# Editing a nanobody against a DUF1841 family protein

How does a binder hold a surface where flexible, oily methionines lie among charged side chains? It has to cover the nonpolar atoms without cutting the charges off from water or a partner. The target posing this problem is a DUF1841 family protein from Myxococcota, possibly just one domain of it, and the binder is a nanobody.

Target sequence: MPSHRGKQKRAQKQKRKRAAAQKARSSRVDDITRRYLEAQKKAGLGGPKEDLTSVCGYDAEVGPDGPGWLALDEEEQMARVAKYHERIQKPGEEPPNVQRHVGMHVLVEQQIARNQPPEAAQALARLRRDGMSRHDAVHAIGFILTEHMKRAMESRTPVDESAYGRELSQLTLKSWLQLARSILT

Starting nanobody: QVQLQESGGGLVQPGGSLRLSCAASGLTFSPNAMSWYRQAPGKERELVATTINFFGTTQYADSVKGRFTISRDNAKNTVSLQMNSLKPEDTAVYYCNLNILKGFELYEYWGQGTQVTVSS

The predicted pose of the binder on its target:
């Protein structure tokens, strides 16, 4: 029979291996987050900024005037978001579904402007404080919205507003970058 | 207001083909699913095929996979069902169905139905 000390020694070795694996995973996420924040600082896109409303069109880095946005019909909202993406689009980097991408922006901006659900505007503010550009924050919120809409359409049920709001309330820069990394692999 | 206009039903011999069409008017950019259901005499209505505009996904009942193809023209808000290699058991009234997501609420609309009969 192995001695009690031998069993304890093997258990301690396994515990150290598991702790080292967890620390390595955590370190990679922190490193990705640090590189993201450094890139945002170099580009002048990170951190909270004074809210400036778009005067002549849509700019995701500024955001629309809320009441002015809601006064437009959805076709006009779609057109302004589409023109924005044409202006910033690099050649050869077109999104695979332009209409879905533009529609996601419109829906997220509507939620923020209406403050409904309130978690959308709260998530935007939190992600901006975490150092995300406003454009990237809209995309992060939009990914969650899109996943909830997909589930609702596939199940032929309404969107679960409480589940959507809870997921938004848990959204941070770190959690988003961790999720985005897992999707891309 | 949303309206559905169906067409393309009829009588066909086994092994033949039909193409059903459904045009929806009054739609906006909102996510929606356009589907075909069928109901044979004495049976419950069953989903045949569905397509979702926003996500580009399609789904088929196992009994029609490989024989039926759903397609969608988003510019015309029209969904079609190409039915090949038809069998007598495909005989049913076929219904166009539309589910629209406005905000967080789901709204459902049905067409009037079109008869498909597969017989010698």
């Amino acid at each position: 029979m192995p001695s009690h000390r031998g069993k304890q020694k093997r258990a301690q070795k396994q515990k150290r291996k598991r702790a080292a694996a967890q620390k390595a995973r955590s370190s990679r996420v922190d490193d990705i987050t640090r590189r993201y924040l450094e890139a945002q600082k170099k580009a002048g896109l990170g951190g909270p900024k004074e809210d400036l409303t778009s005067v002549c069109g849509y700019d995701a880095e500024v955001g629309p005037d809320g009441p002015g946005w809601l006064a437009l019909d959805e076709e006009e909202q779609m057109a302004r978001v589409a023109k924005y993406h044409e202006r910033i689009q690099k050649p050869g980097e077109e999104p695979p579904n332009v209409q879905r991408h533009v529609g996601m922006h419109v829906l997220v901006e509507q939620q923020i402007a209406r403050n409904q659900p309130p978690e959308a505007a709260q998530a935007l503010a939190r992600l901006r404080r975490d150092g995300m550009s406003r454009h990237d924050a809209v995309h992060a919120i939009g990914f969650i919205l899109t996943e909830h809409m997909k589930r609702a359409m596939e199940s032929r049920t309404p969107v679960d507003e409480s589940a959507y709001g809870r997921e938004l309330s848990q959204l941070t820069l770190k959690s988003w970058l961790q999720l985005a990394r897992s999707i891309l692999t | 207001q949303v309206q559905l206009q169906e067409s393309g039903g009829g009588l066909v011999q086994p092994g033949g083909s039909l193409r059903l069409s459904c045009a929806a008017s009054g739609l906006t950019f909102s996510p929606n699913a356009m589907s075909w259901y069928r109901q044979a005499p004495g049976k419950e209505r069953e989903l045949v095929a569905t397509t979702i505009n926003f996500f580009g996904t399609t789904q088929y009942a196992d009994s029609v996979k490989g024989r039926f193809t759903i397609s969608r023209d988003n510019a015309k808000n029209t969904v079609s069902l190409q039915m090949n290699s038809l069998k007598p058991e495909d005989t049913a009234v076929y219904y166009c169905n539309l589910n629209i997501l406005k905000g967080f609420e789901l709204y459902e609309y049905w067409g009037q139905g079109t008869q498909v009969t597969v017989s010698s």

All structures and binding outcomes here are computational predictions, not measurements. Residues are numbered sequentially along each chain, without an antibody numbering scheme. Edits are always in the binder, and each mutant is compared with the baseline, the best design up to that point.

## The binder loops and the target's helices

Valine in place of Phe29, with methionine in place of Leu101, is expected to give a much weaker binder. In the baseline, Phe29 of CDR1 rests against target Glu74, Met78, Val106 and Leu107, while Leu101 of CDR3 meets target Met149, Met153 and Val159. The mutant has no reliable pose, and disturbing either nonpolar patch could be the cause.

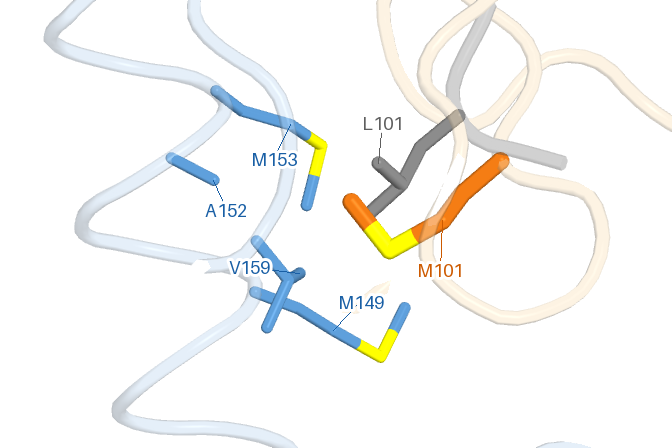
Methionine in place of Leu101 near target Met149, Met153 and Val159, with the old side chain gray, the new one orange and target residues blue. Only one of the repeated predictions is pictured each time, with dashes for its possible hydrogen bonds; a bond that most other predictions lack is treated as absent in the text.

A mutant with isoleucine in place of Phe29 and tyrosine in place of Phe55 scores below the baseline in silico. Phe55, in CDR2, normally lies along target Thr146, Met149 and Lys150. No dependable pose emerges to show whether the lost ring or the added hydroxyl matters more.

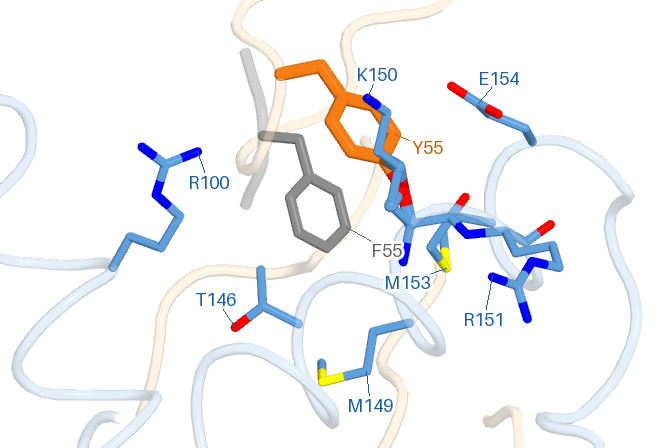
Tyrosine in place of Phe55, with target Thr146, Met149 and Lys150.

Asparagine in place of Pro31 and leucine in place of Phe104 are together predicted to diminish binding. Pro31 touches target Met149. Phe104, in CDR3, contacts target Pro117, Val159, Glu161 and Tyr164 and shares a backbone hydrogen bond with Val159. The pose becomes uncertain, perhaps because both edits reduce nonpolar cover.

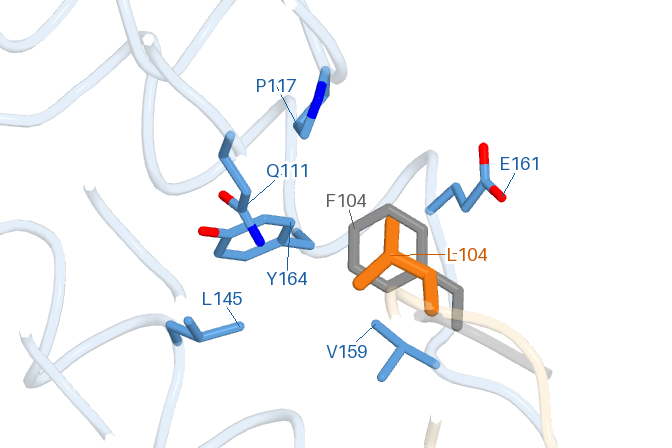
Leucine in place of Phe104, with target Pro117, Val159, Glu161 and Tyr164.

Valine in place of Ile52, with tyrosine in place of Phe55, leaves predicted binding about level, and the baseline stays. The shorter CDR2 residue keeps target Met153 but loses Glu154. Tyrosine holds target Lys150 and trades Thr146 and Met149 for Arg100, so the hydroxyl seems tolerable in this pairing.

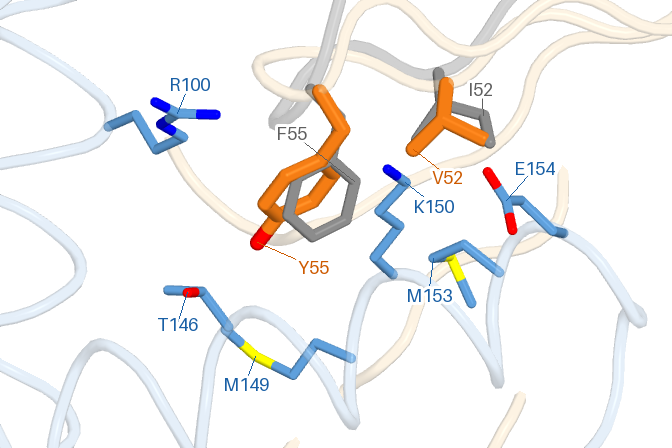
Tyrosine in place of Phe55 and valine in place of Ile52, with target Arg100, Lys150 and Met153.

With threonine in place of Phe29 and glycine in place of Ser35, the mutant badly underperforms in silico. Threonine offers little to the nonpolar patch around target Met78, and glycine lacks the hydroxyl with which serine can bond to target Arg156. No trustworthy pose remains to separate these effects.

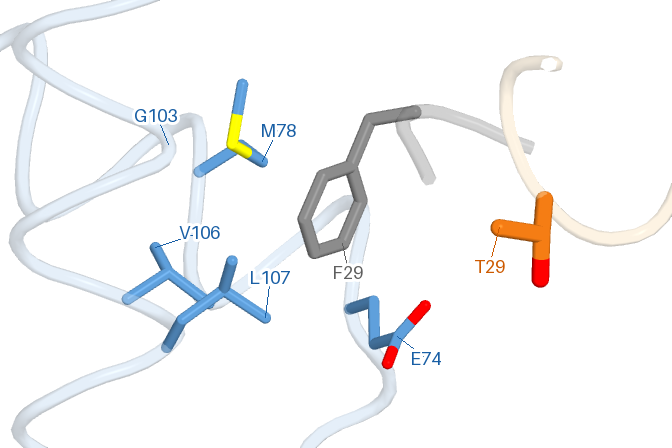
Threonine in place of Phe29, laid onto the baseline pose beside target Glu74, Met78, Val106 and Leu107.

Valine in place of Pro31, alongside serine in place of Glu105, is expected to enhance affinity, and both edits enter the baseline. Val31 reaches target Met153 as well as Met149, and binder Phe54 gains target Met104 and Thr146. Position 105 only grazes target Pro158 either way. Better methionine coverage is a plausible reason, though removing a charge may also contribute.

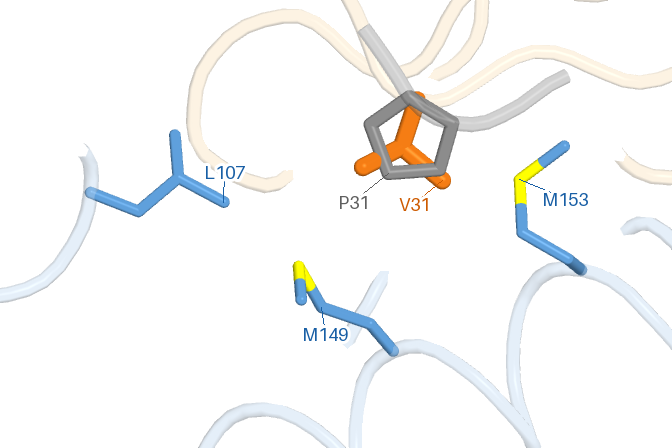
Valine in place of Pro31, with target Leu107, Met149 and Met153.

Histidine in place of Phe29, paired with threonine in place of Leu101, is predicted to diminish binding sharply. Both put polar atoms where hydrocarbon meets the target, near Met78 and Leu107 at one site and Met149 and Met153 at the other. The cost of burying those atoms may explain why no clear pose forms.

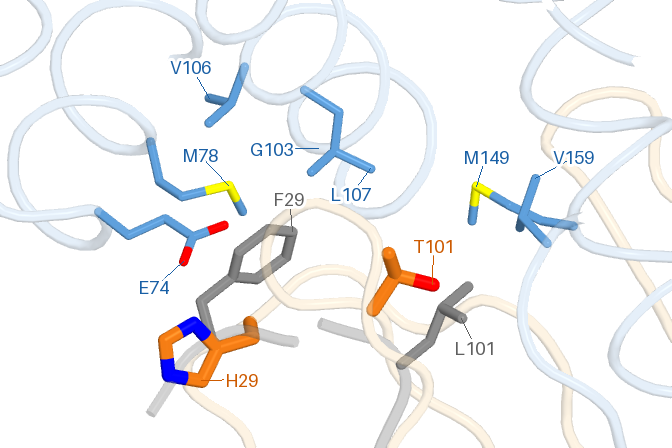
Histidine in place of Phe29 and threonine in place of Leu101, with target Met78, Leu107, Met149 and Val159.

## Around the target's Arg156 loop

The mutant carrying tyrosine in place of Phe55 and glutamate in place of Phe104 scores far below the baseline in silico. Its pose is unresolved. Since Tyr55 is tolerated in another pairing, suspicion falls on glutamate, which would replace a ring with a negative charge beside target Glu161.

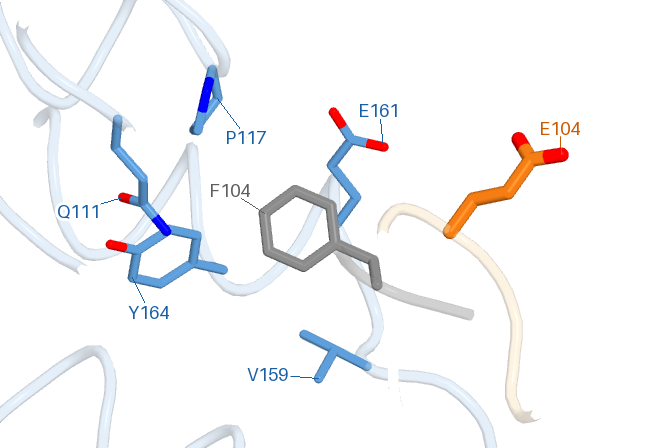
Glutamate in place of Phe104, laid onto the baseline pose near target Pro117, Glu161 and Tyr164.

Lysine in place of Ile100 and aspartate in place of Glu108 make little difference to predicted affinity, so neither is kept. Neither original CDR3 residue has a lasting target contact, nor does the lysine. Asp108 forms a salt bridge with target Arg156, and the contacts do not explain why this brings no net gain.

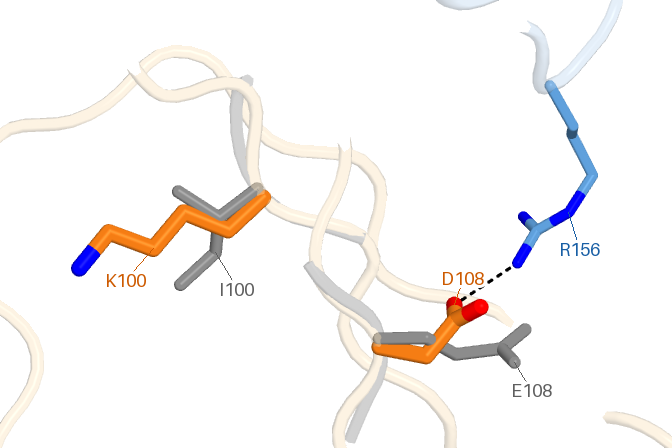
Aspartate in place of Glu108 and lysine in place of Ile100, with target Arg156.

A weaker binder is expected from tyrosine in place of Ser35 with valine in place of Ile52. The serine's hydrogen bond to target Arg156 gives way to simple contact, position 52 lets go of target Met153 and Glu154, and the pose shifts. The bulky tyrosine may be displacing the binder.

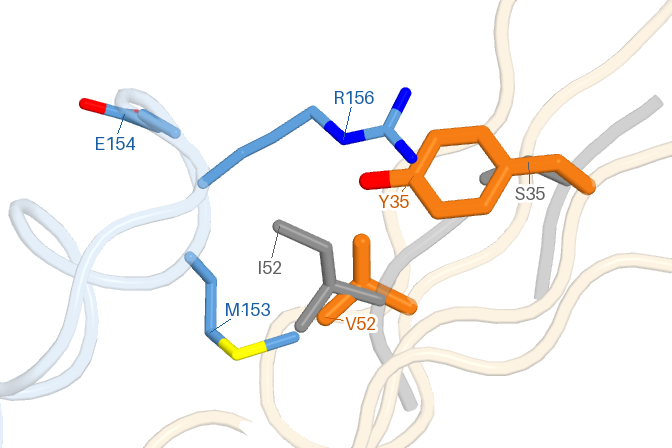
Tyrosine in place of Ser35 and valine in place of Ile52, with target Met153, Glu154 and Arg156.

Tyrosine in place of Phe55, now with histidine in place of Leu106, is expected to reduce affinity. Tyr55 hydrogen-bonds to the backbone of target Thr146 but loses Met149. His106, in CDR3, keeps target Arg156 and Thr157 and swaps Met153 for Pro158. Binder Phe54 also loses target Met104 and Met149, so reduced methionine contact may outweigh the new bond.

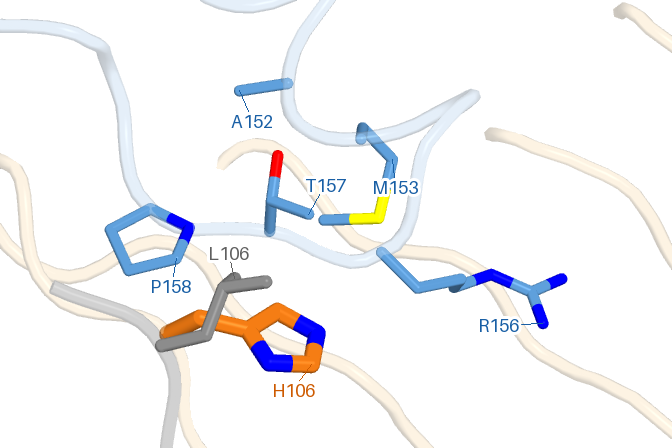
Histidine in place of Leu106, with target Met153, Arg156, Thr157 and Pro158.

## CDR3 and its neighbouring loops

Combining leucine in place of Phe29 with valine in place of Phe104 is predicted to diminish binding greatly. Both stay hydrophobic, yet the mutant finds no convincing pose. At least one of the sites, by target Met78 or by target Tyr164, probably needs the size or flatness of a ring.

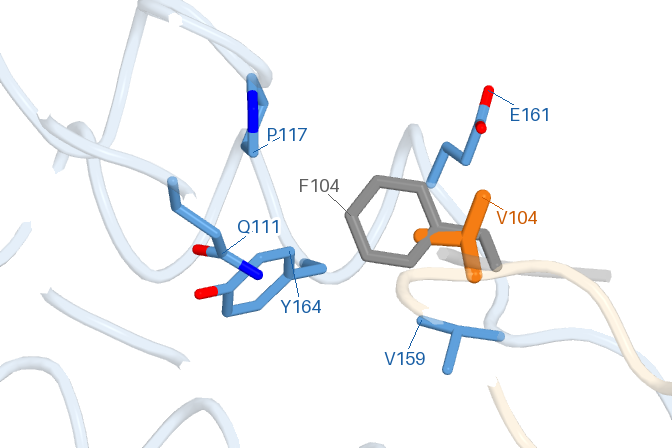
Valine in place of Phe104, with target Pro117, Val159, Glu161 and Tyr164.

Proline in place of Phe104, with phenylalanine in place of Leu106, underperforms in silico by a wide margin. Proline has no backbone NH and constrains the loop, which could disrupt the pairing with target Val159. The larger residue at 106 might also crowd target Arg156 and Thr157, but the pose is too uncertain to tell.

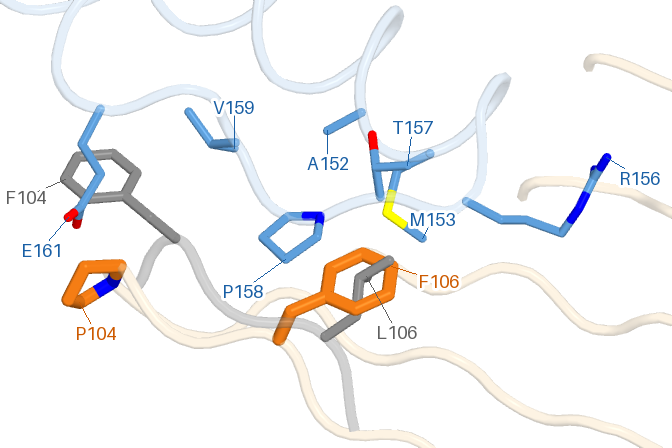
Proline in place of Phe104 and phenylalanine in place of Leu106, with target Arg156, Thr157 and Val159.

The mutant with tyrosine in place of Thr57 and asparagine in place of Phe104 is expected to be a far weaker binder. Thr57 of CDR2 only brushes target Glu154, whereas Phe104 is closely engaged. A small amide seems a poor match for target Pro117 and Tyr164, although no reliable pose confirms this.

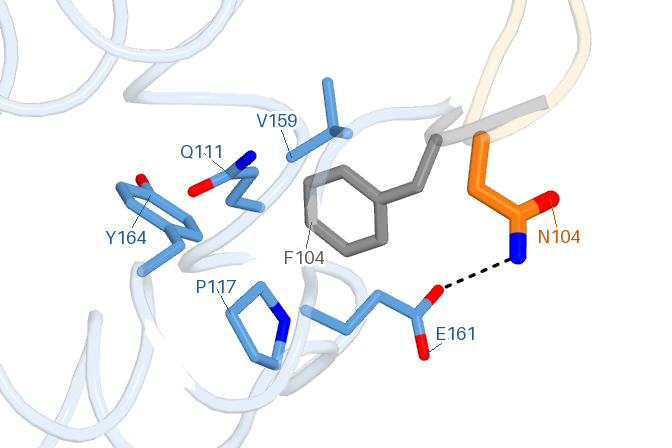
Asparagine in place of Phe104, with target Pro117, Val159 and Tyr164.

Serine in place of Ile52 and histidine in place of Phe104 score below the baseline in silico. Histidine keeps the backbone bond to target Val159 and hydrogen-bonds to Glu161, but loses Pro117 and Tyr164. Ser52 has no persistent contact, binder Val31 loses target Met153, and binder Ser35 loses its bond to target Arg156. The new polar contact apparently cannot repay these losses.

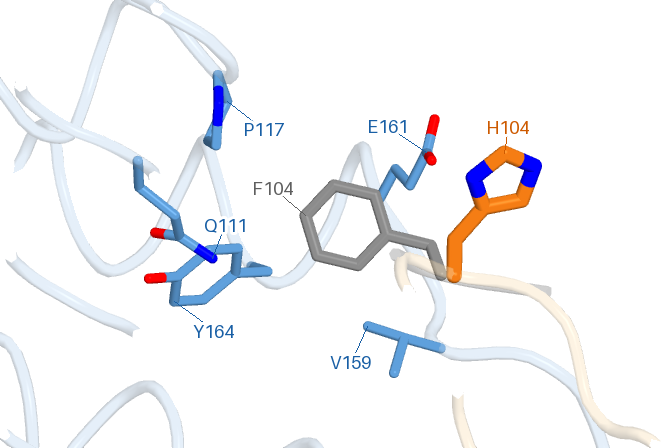
Histidine in place of Phe104, with target Pro117, Val159, Glu161 and Tyr164.

## The Arg100 and Arg156 sides of the target

Tryptophan in place of Phe54, with phenylalanine in place of Asn99, is predicted to boost binding, and this mutant becomes the baseline. Trp54, in CDR2, retains target Arg100, Gly103, Leu107 and Met149, gives up Met104 and Thr146, and adds a hydrogen bond through its backbone to target Asn97. Phe99, in CDR3, lies against target Arg156, which the asparagine hardly reaches. Binder Phe55 also gains target Arg100, while binder Leu106 loses target Met153. Aromatic faces suit arginine, so either ring could be helping.

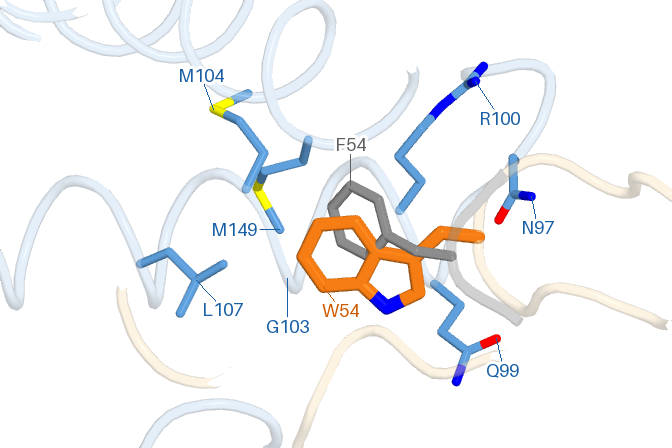
Tryptophan in place of Phe54, with target Asn97, Arg100, Gly103, Leu107 and Met149.

Phenylalanine in place of Trp54, with tyrosine in place of Phe104, is expected to reduce affinity steeply. Position 54 loses target Leu107 and the bond to target Asn97. Tyr104 loses target Pro117 but keeps the other contacts, including the backbone bond. These modest changes do not fully explain so large a drop.

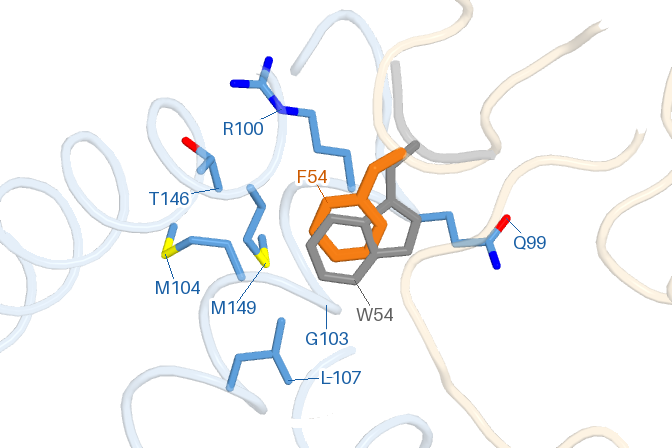
Phenylalanine in place of Trp54, with target Arg100, Gly103, Leu107 and Met149.

With valine in place of Leu106 and aspartate in place of Glu108, the mutant outperforms the baseline in silico and replaces it. Val106 keeps target Thr157 and Pro158 but releases Arg156, which forms a salt bridge with Asp108 and a hydrogen bond with binder Asn97. Binder Phe99 gains target Met153, and binder Lys102 pairs with target Glu74. Binder Thr50 loses its bond to Arg156, and Ile52 loses target Glu154. Asp108 brings no gain when paired with Lys100, so it may need the smaller valine or the newer aromatic residues around it.

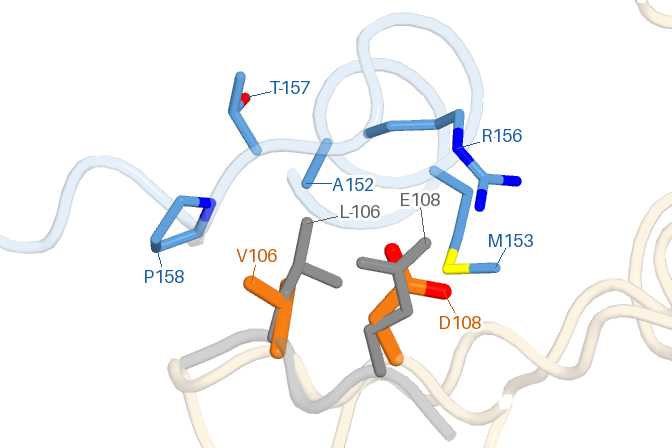
Valine in place of Leu106 and aspartate in place of Glu108, with target Met153, Arg156, Thr157 and Pro158.

## What the target wants from a binder

This last mutant is the best overall, carrying Val31, Trp54, Phe99, Ser105, Val106 and Asp108. It is expected to be a much stronger binder than the starting nanobody, though its modelled interface is only moderately certain.

Final nanobody: QVQLQESGGGLVQPGGSLRLSCAASGLTFSVNAMSWYRQAPGKERELVATTINWFGTTQYADSVKGRFTISRDNAKNTVSLQMNSLKPEDTAVYYCNLFILKGFSVYDYWGQGTQVTVSS

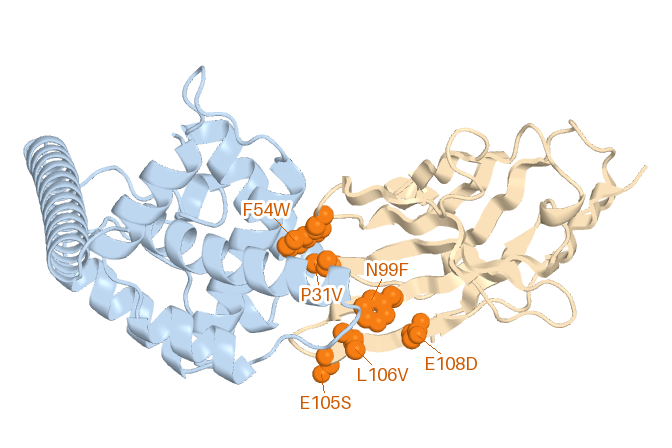
The whole final complex, with the target pale blue, the binder pale orange and side chains that differ from the start as orange spheres.

The predictions favor phenylalanine at binder position 29, against target Met78, Val106 and Leu107, and at 104, against target Pro117 and Tyr164 with a backbone bond to Val159. Every mutant altering either scores lower in silico, though always with a second edit present. The predictions also favor large aromatics at 54 and 55, beside target Arg100, and nonpolar Val31, Ile52 and Leu101 over the patch formed by target Met149 and Met153. Target Arg156 appears best served by the ring of binder Phe99, a hydrogen bond with binder Asn97 and the charge of Asp108, with a compact Val106 nearby.

The models argue against smaller or more polar residues at 29 and 104, tyrosine at 35, and trading methionine coverage for an isolated hydrogen bond.